Q: What is the target, and where is its site?

A: It is a DNA polymerase beta-like N-terminal domain-containing protein from the Microgenomates group, possibly just one domain. The site is mostly helical, with neighbouring loops. Structures and outcomes here are model predictions, with no binding measurements behind them.

Q: The target sequence is: MSNSEIARLLRNVAAAYTVKDEQKFHFQIIAYQRAADSIEHATSEVKDLWKEGKLDALAGIGPSIKSHLDELFKTGRVRHFDWVTRGLPASMFKLLEIPTFGPKKAYKLAIEFNLKNAQSVVGDLEKIAKSGRIATLEGFGEKSEQDIVRAIAEYKQGLAKITRMVLPYAYEIASKMVSYLKKSPGVRQVFPLGSLRRMVATVGDIDIAVASSDPKSVIEYFVNYPAATRVKR

The starting nanobody is: QVQLQESGGGLVQAGGSLRLSCAASGYTISGAINGWYRQAPGKEREFVAAILSGGVTDYADSVKGRFTISRDNAKNTVYLQMNSLKPEDTAVYYCAALLDLPTDKIYWGQGTQVTVSS

Co-folded model of the target and the binder:
């Protein structure tokens, strides 16, 4: 689980508390929001810190959230998070991925239009917004509806750009990364994985496997790659 | 037994200052979230300021730049410095503590009255 995935999970907990009662749960909301910010900006992968028993090195994160991270890595779930989010539509958390969407807006739209399917919710909401139905809703108008249409379009455009890469270009990038990583001290082998290994026409991610006795030095060497885009082991 | 005791409230003219204190016992403030809420007559209790374990602070928009939360871990005491007070700041101010995020239990003081005259 990457730092970005952990940060999103913590922000979803803060969002759940916000929807339940923003004033009553203000302490919980800011604790989870600030922890998410700290993890997103951490210089090390939190999972690696956990494996080394070094969660105390995470600045700005209190003992309750460190305990939640420990439970997450041991079991894959945090029971308290399940409790906080119980009864909320899973689709609202998907809508939070759209920039400018706050918890109350996401919840209201999910409830008012009965949007239950997290996998389709962005497309479903786009159709509703383009039909003018959001503008008639209390607290919304034509301007906010147009802002929603634009935000969804930009979100989808960003995803399409990330998930689609021309195979010759992706292979060229992977080859440069493989050559760069082979120069790292302690690296024994480097291989491309995933769709590049299968030579499919489109590539969403560039996955590279590295065999190393010193993964810290490999990660440090990789962050100095002049054209680095995303790092996976 | 967790106890929170506020002091420092009173009557002050608009534009004036007050410093509230909250003496805590039964727990160590540095390991908890401590803060202040307030309740004006006829209104719901609302958040004012918090200081988290680790020392990070947060404020309601209505008080940012005017109020400062701080703590003295050696005295186990939390403070709220209130500057540039306005009549709309008139309320009962409650010290609050949350010892553990999963419990959701907030411990409250008895409250101290702050009255800001126009």
């Amino acid at each position: 689980m990457s730092n970005s995935e952990i940060a999103r999970l913590l922000r979803n907990v803060a969002a759940a508390y916000t929807v339940k009662d923003e004033q009553k749960f203000h302490f919980q909301i800011i604790a989870y929001q600030r922890a998410a910010d700290s993890i997103e900006h951490a210089t090390s992968e939190v999972k690696d810190l956990w494996k080394e028993g070094k969660l105390d090195a995470l600045a700005g994160i209190g003992p309750s959230i460190k305990s939640h991270l420990d439970e997450l890595f041991k079991t894959g779930r945090v029971r308290h998070f399940d409790w906080v989010t119980r009864g909320l539509p899973a689709s609202m958390f998907k809508l939070l991925e759209i920039p400018t969407f706050g918890p109350k807006k996401a919840y209201k739209l999910a409830i008012e239009f009965n949007l239950k399917n997290a996998q389709s919710v962005v497309g479903d909401l786009e159709k509703i917004a383009k039909s003018g139905r959001i503008a008639t809703l209390e607290g919304f108008g034509e301007k906010s509806e147009q802002d929603i249409v634009r935000a969804i379009a930009e979100y989808k455009q960003g995803l399409a750009k990330i998930t689609r890469m021309v195979l010759p270009y992706a292979y060229e990038i992977a080859s440069k990364m493989v050559s760069y990583l082979k120069k790292s001290p302690g690296v024994r082998q480097v291989f491309p994985l995933g769709s590049l290994r299968r030579m499919v026409a489109t590539v969403g991610d560039i996955d590279i496997a590295v065999a190393s006795s010193d993964p810290k030095s490999v990660i440090e060497y990789f962050v100095n790659y002049p054209a680095a885009t995303r790092v996976k082991r | 037994q967790v106890q929170l005791q506020e002091s420092g409230g009173g009557l002050v003219q608009a534009g004036g200052s007050l410093r509230l204190s909250c003496a805590a016992s039964g727990y160590t403030i540095s390991g908890a979230i401590n803060g202040w809420y307030r309740q004006a007559p006829g209104k719901e209790r609302e958040f004012v300021a918090a200081i988290l374990s680790g020392g990070v602070t947060d404020y309601a928009d209505s008080v940012k730049g005017r109020f400062t939360i701080s703590r003295d871990n050696a005295k186990n005491t939390v403070y709220l410095q209130m500057n540039s007070l306005k009549p709309e700041d008139t309320a009962v101010y409650y010290c609050a503590a949350l010892l553990d995020l999963p419990t959701d239990k907030i411990y409250w003081g008895q409250g101290t009255q702050v009255t800001v005259s126009s």

Numbering is sequential along each chain, and replacements are always in the binder. What does p.Asp58Gly + p.Ile106Pro do?

A: In CDR2, Asp58 contacts target His26, Ile30 and Arg34; in CDR3, Ile106 touches target Phe27. Computed binding goes down sharply, with no reliable pose. Losing Asp58's salt bridge or kinking CDR3 could be responsible.

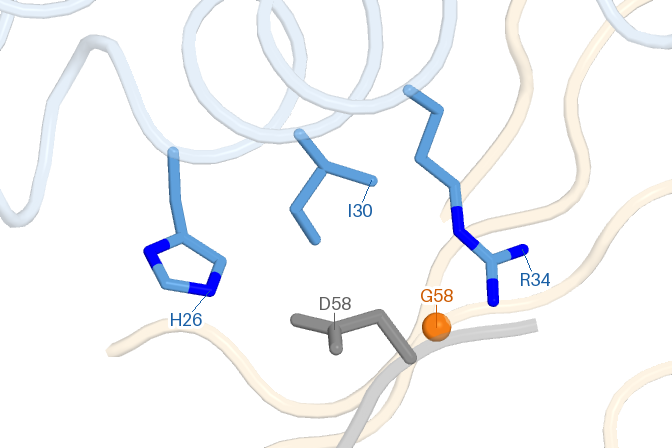
Replacement p.Asp58Gly near His26, Ile30 and Arg34, with the old side chain gray, the new orange and target residues blue. The close-ups each come from a single predicted structure, whose polar contacts are dashed; the text follows the consensus of the predictions, so the two can differ.

Q: And p.Val56Ile + p.Ile106Lys?

A: Val56 in CDR2 rests against target Arg34, and Ile106 against Phe27. This candidate comes out ahead in the prediction, becoming the current lead. Both contacts persist, and Lys106 hydrogen-bonds to target Lys24's backbone. Either that bond or the larger Ile56 may help.

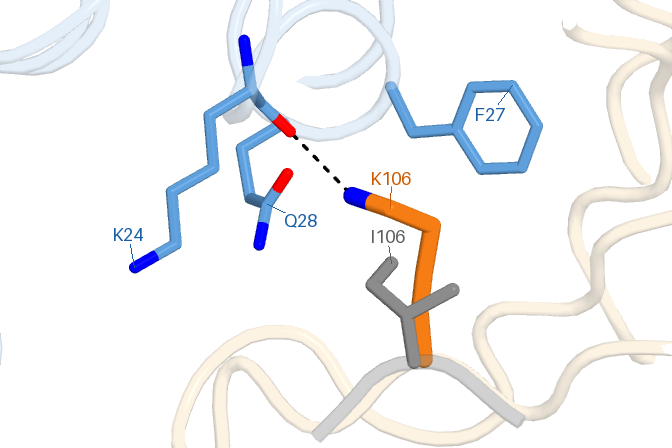
Replacement p.Ile106Lys with target Lys24, Phe27 and Gln28.

Q: What about p.Asp58Glu + p.Asp104Pro + p.Lys105Asp?

A: Asp58 now contacts target His26 and Ile30. In CDR3, Asp104 touches target Phe25, while Lys105 has no steady partner. Computed binding goes up, and all three are kept. Glu58 forms a salt bridge with target Arg34, Asp105 forms one with Lys24, and Pro104 stays against Phe25. Charge pairing plausibly outweighs some lost hydrogen bonds.

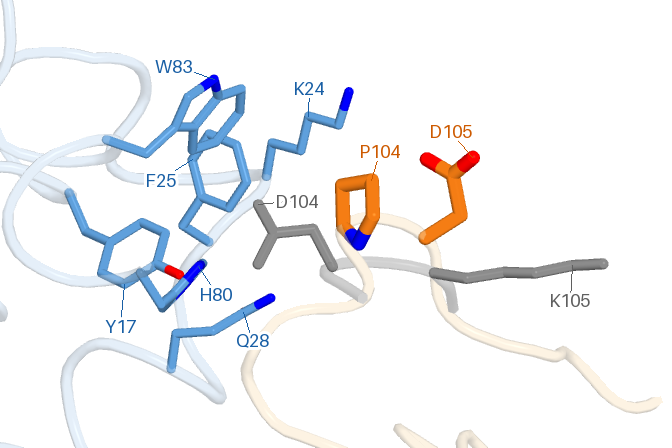
Replacements p.Asp104Pro + p.Lys105Asp near target Lys24, Phe25 and Gln28.

Q: How does p.Leu52Gln + p.Ser53Arg + p.Leu98Arg fare?

A: In CDR2, Leu52 lies against target Ile30 and Arg34, and Ser53 grazes Gly62 and Pro63. CDR3's Leu98 covers target Phe27 and Gln28. The predicted loss is large, leaving no dependable pose. Polar side chains probably suit the leucines' greasy contacts poorly.

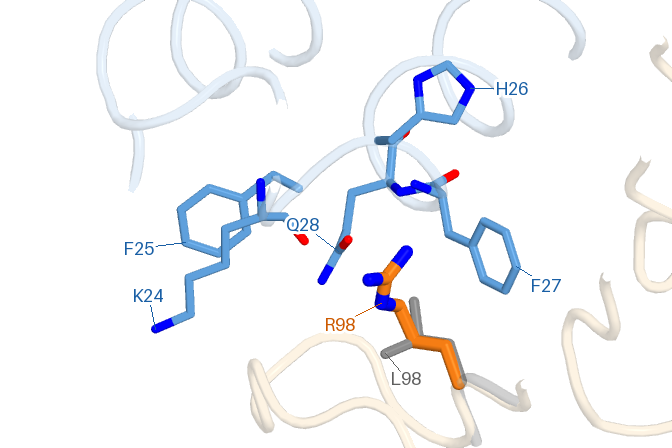
Replacement p.Leu98Arg, overlaid on the earlier pose, near target Phe27 and Gln28.

Q: And p.Pro102Gly + p.Asp105Trp?

A: Pro102 in CDR3 touches target His80; Asp105 pairs with Lys24. The candidate comes out far behind in the prediction. Gly102 hardly reaches His80 and Trp105 finds no steady partner, so lost packing and charge pairing are likely causes.

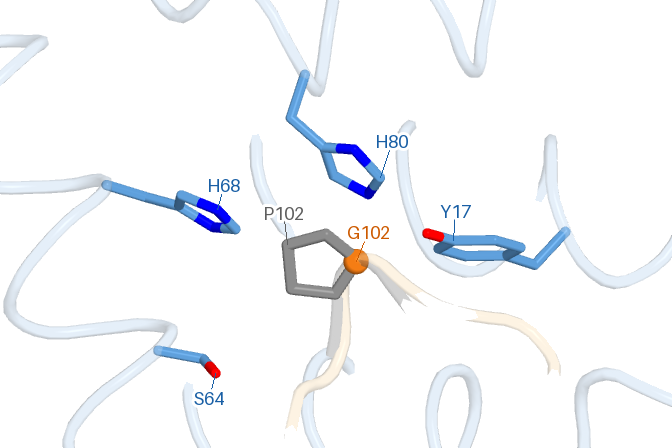
Replacement p.Pro102Gly near target His68 and His80.

Q: What of p.Ile56Val + p.Pro104Asp + p.Lys106Leu?

A: Ile56 touches target Arg34 and Gly60, Pro104 touches Phe25, and Lys106 contacts Lys24 and Phe27. Computed binding goes down steeply. Val56 loses Gly60, Leu106 loses Lys24, and Asp104 turns to target Tyr17 and Gln28. Binder Pro102 also leaves His80, suggesting CDR3 settles less favorably.

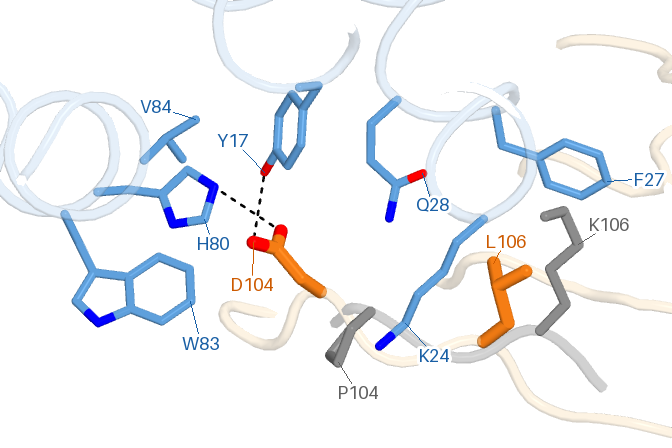
Replacements p.Pro104Asp + p.Lys106Leu near target Tyr17, Lys24, Phe27 and Gln28.

Q: And p.Leu98Phe + p.Leu101Ile?

A: Leu98 covers target Phe27 and Gln28; CDR3's Leu101 nestles among target Gln28, Ala31, Tyr32, Ser64 and Ile65. A large predicted loss follows, with no trustworthy pose. Both replacements are hydrophobic, so shape probably matters.

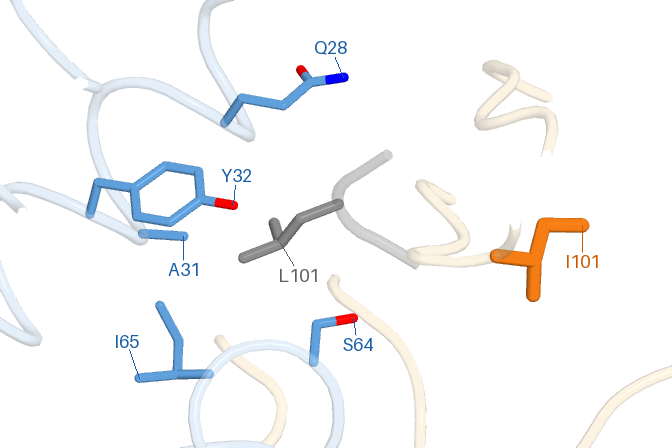
Replacement p.Leu101Ile, overlaid on the earlier pose, among target Ala31, Tyr32, Ser64 and Ile65.

Q: What happens with p.Ser53Gly + p.Asp100Asn?

A: Ser53 skims target Gly62 and Pro63, and CDR3's Asp100 skims Ser64. Computed binding goes down heavily, and the pose becomes uncertain. Such faint contacts do not explain this.

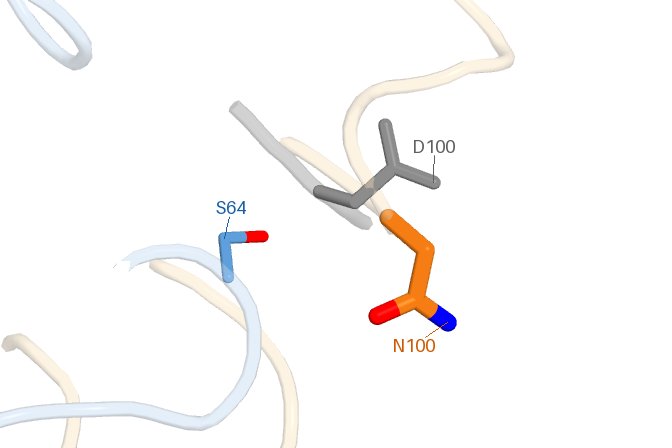
Replacement p.Asp100Asn, overlaid on the earlier pose, beside target Ser64.

Q: And p.Ser53Ile + p.Leu101Tyr + p.Lys106Pro?

A: Ser53 is peripheral, Leu101 fills the pocket by target Tyr32, and Lys106 contacts Lys24 and Phe27. This lands far behind in the prediction. Ile53 only brushes target Gly62, Tyr101 only brushes Ser64, and Pro106 loses steady contact. Tyrosine may be too large for the pocket.

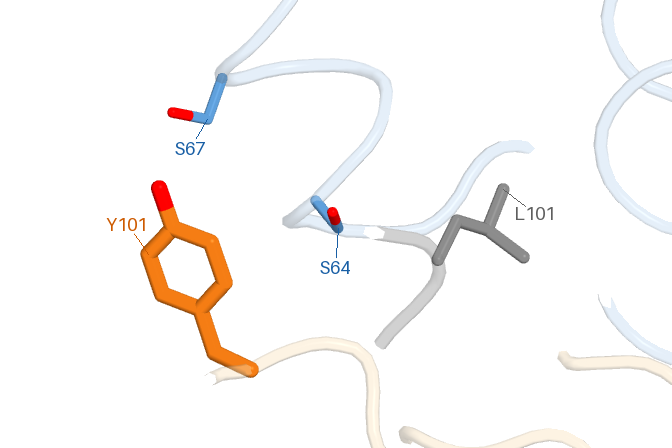
Replacement p.Leu101Tyr near target Ser64 and Ser67, with the old binder overlaid on the new pose.

Q: How about p.Ile33Val + p.Ser53Gly + p.Pro102Glu?

A: CDR1's Ile33 touches target Phe27, Ser53 grazes Gly62 and Pro63, and Pro102 touches His80. There is a predicted gain, making this the current lead. Val33 keeps Phe27, Gly53 remains marginal, and Glu102 keeps His80 while hydrogen-bonding to target His68. That bond may contribute, though it is not isolated. With Gly53 tolerated here, Asn100 looks likelier to explain the earlier loss.

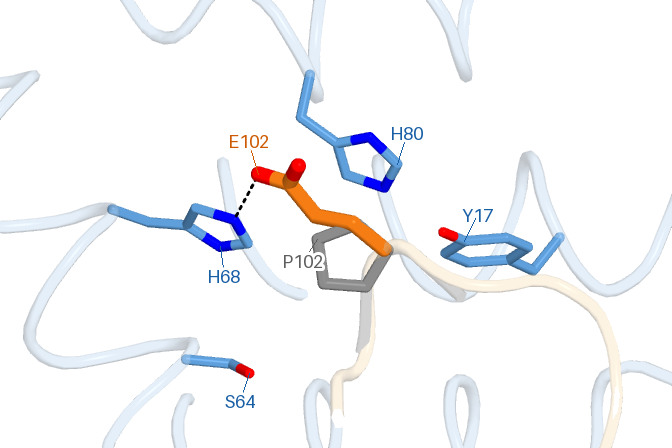
Replacement p.Pro102Glu with target His68 and His80.

Q: And p.Asn34Thr + p.Glu58Ile + p.Ala97Ile?

A: Binder Asn34 (CDR1) and Ala97 (CDR3) scarcely touch target Phe27; Glu58 contacts target Ile30 and Arg34. Computed binding goes down a long way. Thr34 stays marginal and Ile97 has no steady contact. Ile58 touches both partners but cannot form the salt bridge, a plausible cost.

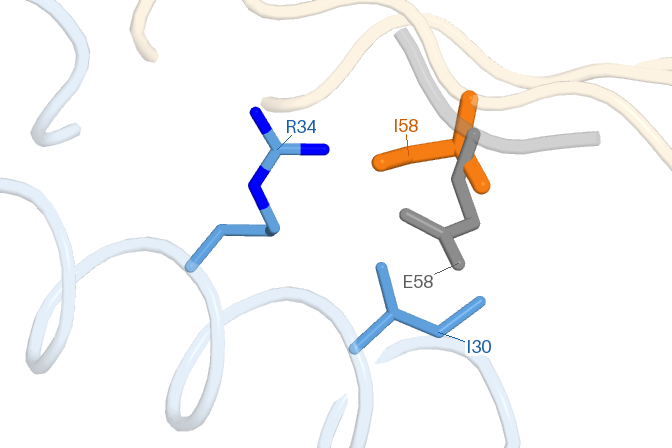
Replacement p.Glu58Ile with target Ile30 and Arg34.

Q: What does p.Glu58Leu + p.Leu101Ile do?

A: Glu58 pairs with target Arg34, and Leu101 fills its pocket. The predicted loss is large. Leu58 keeps only Ile30, while Ile101 loses target Ala31, Tyr32 and Ile65. Besides the missing charge, isoleucine's branching near the backbone may prevent deep entry.

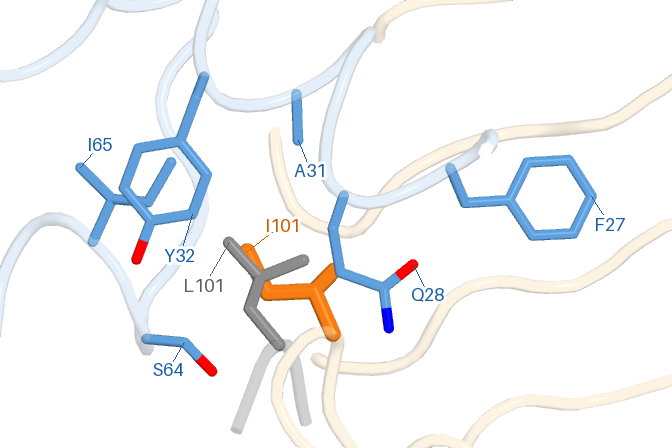
Replacement p.Leu101Ile near target Gln28, Ala31, Tyr32, Ser64 and Ile65.

Q: And p.Leu52Ile + p.Glu102Thr + p.Lys106Asp?

A: Leu52 touches target Ile30, Ala31 and Arg34; Glu102 contacts His68 and His80; Lys106 contacts Lys24 and Phe27. Computed binding stays about level, and the current lead stands. Ile52 keeps Arg34, Thr102 keeps His80 and Asp106 keeps Phe27. The hydrogen bonds to His68 and Lys24 therefore seem dispensable.

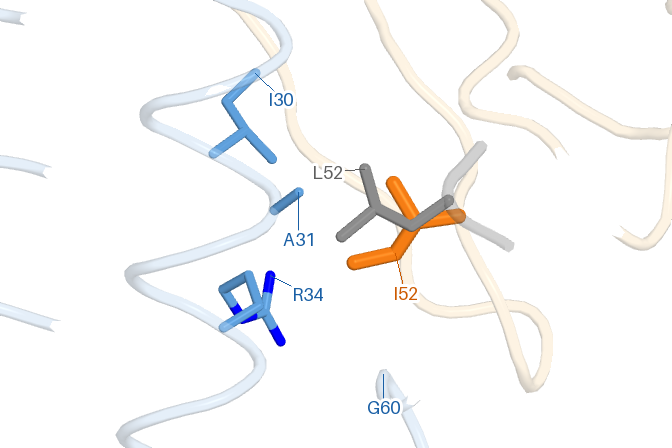
Replacement p.Leu52Ile with target Ile30, Ala31 and Arg34.

Q: What about p.Gly54Asp + p.Glu58Ile + p.Leu98Tyr?

A: CDR2's Gly54 grazes target Gly60, Glu58 pairs with Arg34, and Leu98 covers Phe27 and Gln28. The candidate falls far behind in the prediction, without a credible pose. Crowding by Tyr98 or the missing salt bridge could explain it.

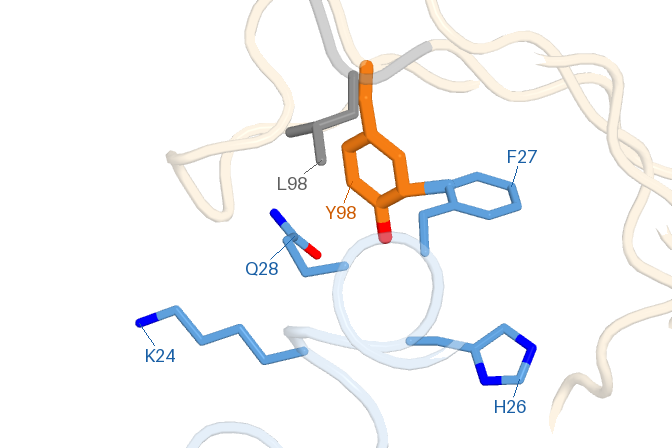
Replacement p.Leu98Tyr near target Phe27 and Gln28.

Q: And p.Gly35Asp + p.Ala96Val?

A: CDR1's Gly35 lightly touches target Phe27, and CDR3's Ala96 lies against it. Computed binding goes down drastically, and no pose is convincing. These small residues probably leave room for the ring.

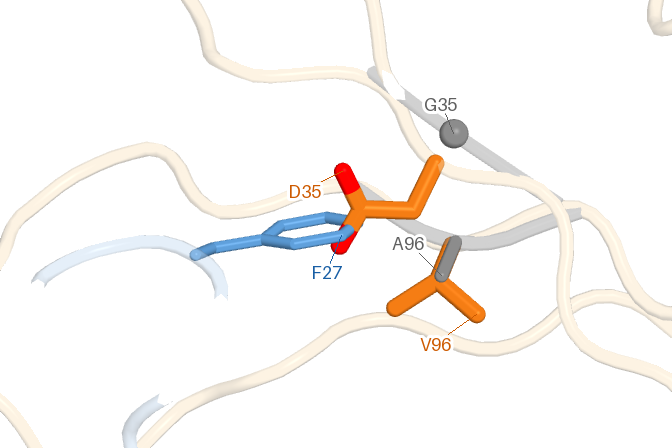
Replacements p.Gly35Asp + p.Ala96Val, overlaid on the earlier pose, beside target Phe27.

Q: How does p.Gly35Lys + p.Leu52Pro + p.Glu102Asp fare?

A: Gly35 borders target Phe27, Leu52 touches Ile30, Ala31 and Arg34, and Glu102 contacts both nearby histidines. A large predicted loss results. The pose shifts: Asp102 hydrogen-bonds to both histidines, but Pro52 loses its contacts. Lys35 meets Phe27 while framework Tyr37 leaves it, suggesting crowding.

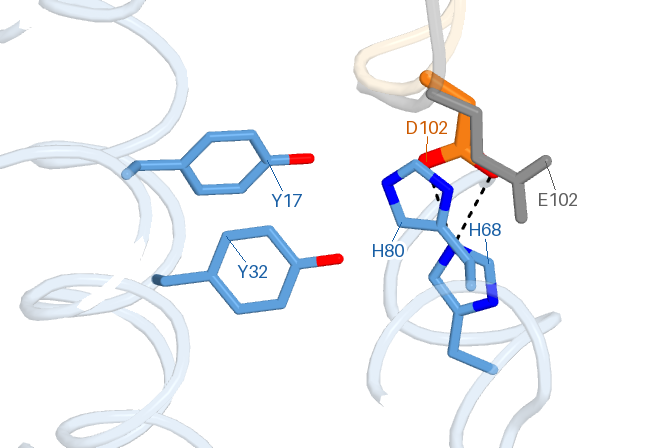
Replacement p.Glu102Asp with target His68 and His80.

Q: And p.Gly35Ser + p.Ile56Leu + p.Glu102Gln?

A: Gly35 borders target Phe27, Ile56 touches Arg34, Ala59 and Gly60, and Glu102 contacts His68 and His80. This comes out far behind in the prediction. Gln102 keeps both histidines, but Leu56 retains only Arg34. Ser35 meets Phe27 and binder Tyr37 again leaves it, so even serine may be too big.

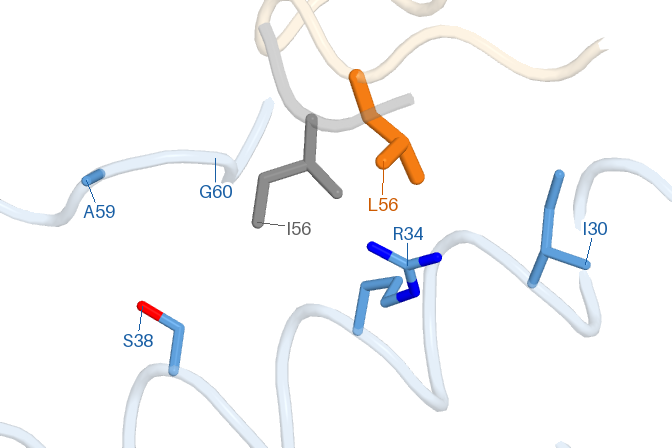
Replacement p.Ile56Leu near target Arg34, Ala59 and Gly60.

Q: Which design is best overall?

A: The current lead, far ahead of the start in computed binding, with a confidently predicted interface. It carries p.Ile33Val + p.Ser53Gly + p.Val56Ile + p.Asp58Glu + p.Pro102Glu + p.Asp104Pro + p.Lys105Asp + p.Ile106Lys.

Its sequence is: QVQLQESGGGLVQAGGSLRLSCAASGYTISGAVNGWYRQAPGKEREFVAAILGGGITEYADSVKGRFTISRDNAKNTVYLQMNSLKPEDTAVYYCAALLDLETPDKYWGQGTQVTVSS

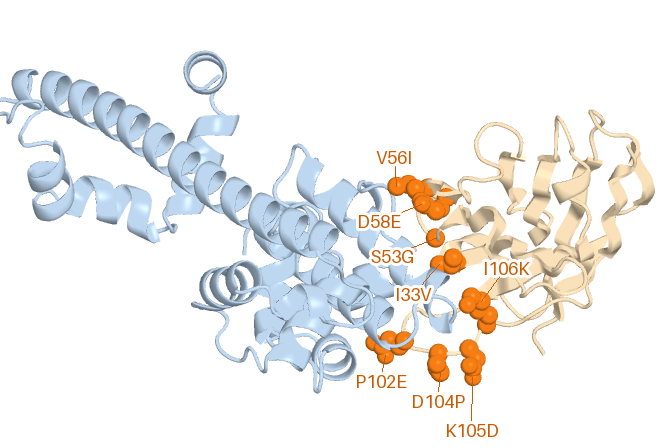
The final complex, target pale blue and binder pale orange, with side chains changed from the start as orange spheres.

Q: What does this target want from a binder?

A: The predictions favor a hydrophobic cradle for target Phe27, built from binder Val33, Tyr37, Phe47, Ala50, Ala96 and Leu98, with Gly35 leaving room. They favor leucine at binder 101 for the pocket by target Ala31, Tyr32 and Ile65, and branched hydrophobic side chains at binder 52 and 56 beside target Arg34. Acidic residues at binder 58 and 105 complement target Arg34 and Lys24, and Asp100 and Pro104 look worth keeping. Binder 102 and 106 appear more tolerant.

They disfavor enlarging binder 35 or 96, replacing Leu98 or Leu101, removing those acidic groups, and proline at 52 or 106. Because replacements always come in groups, each preference remains an inference.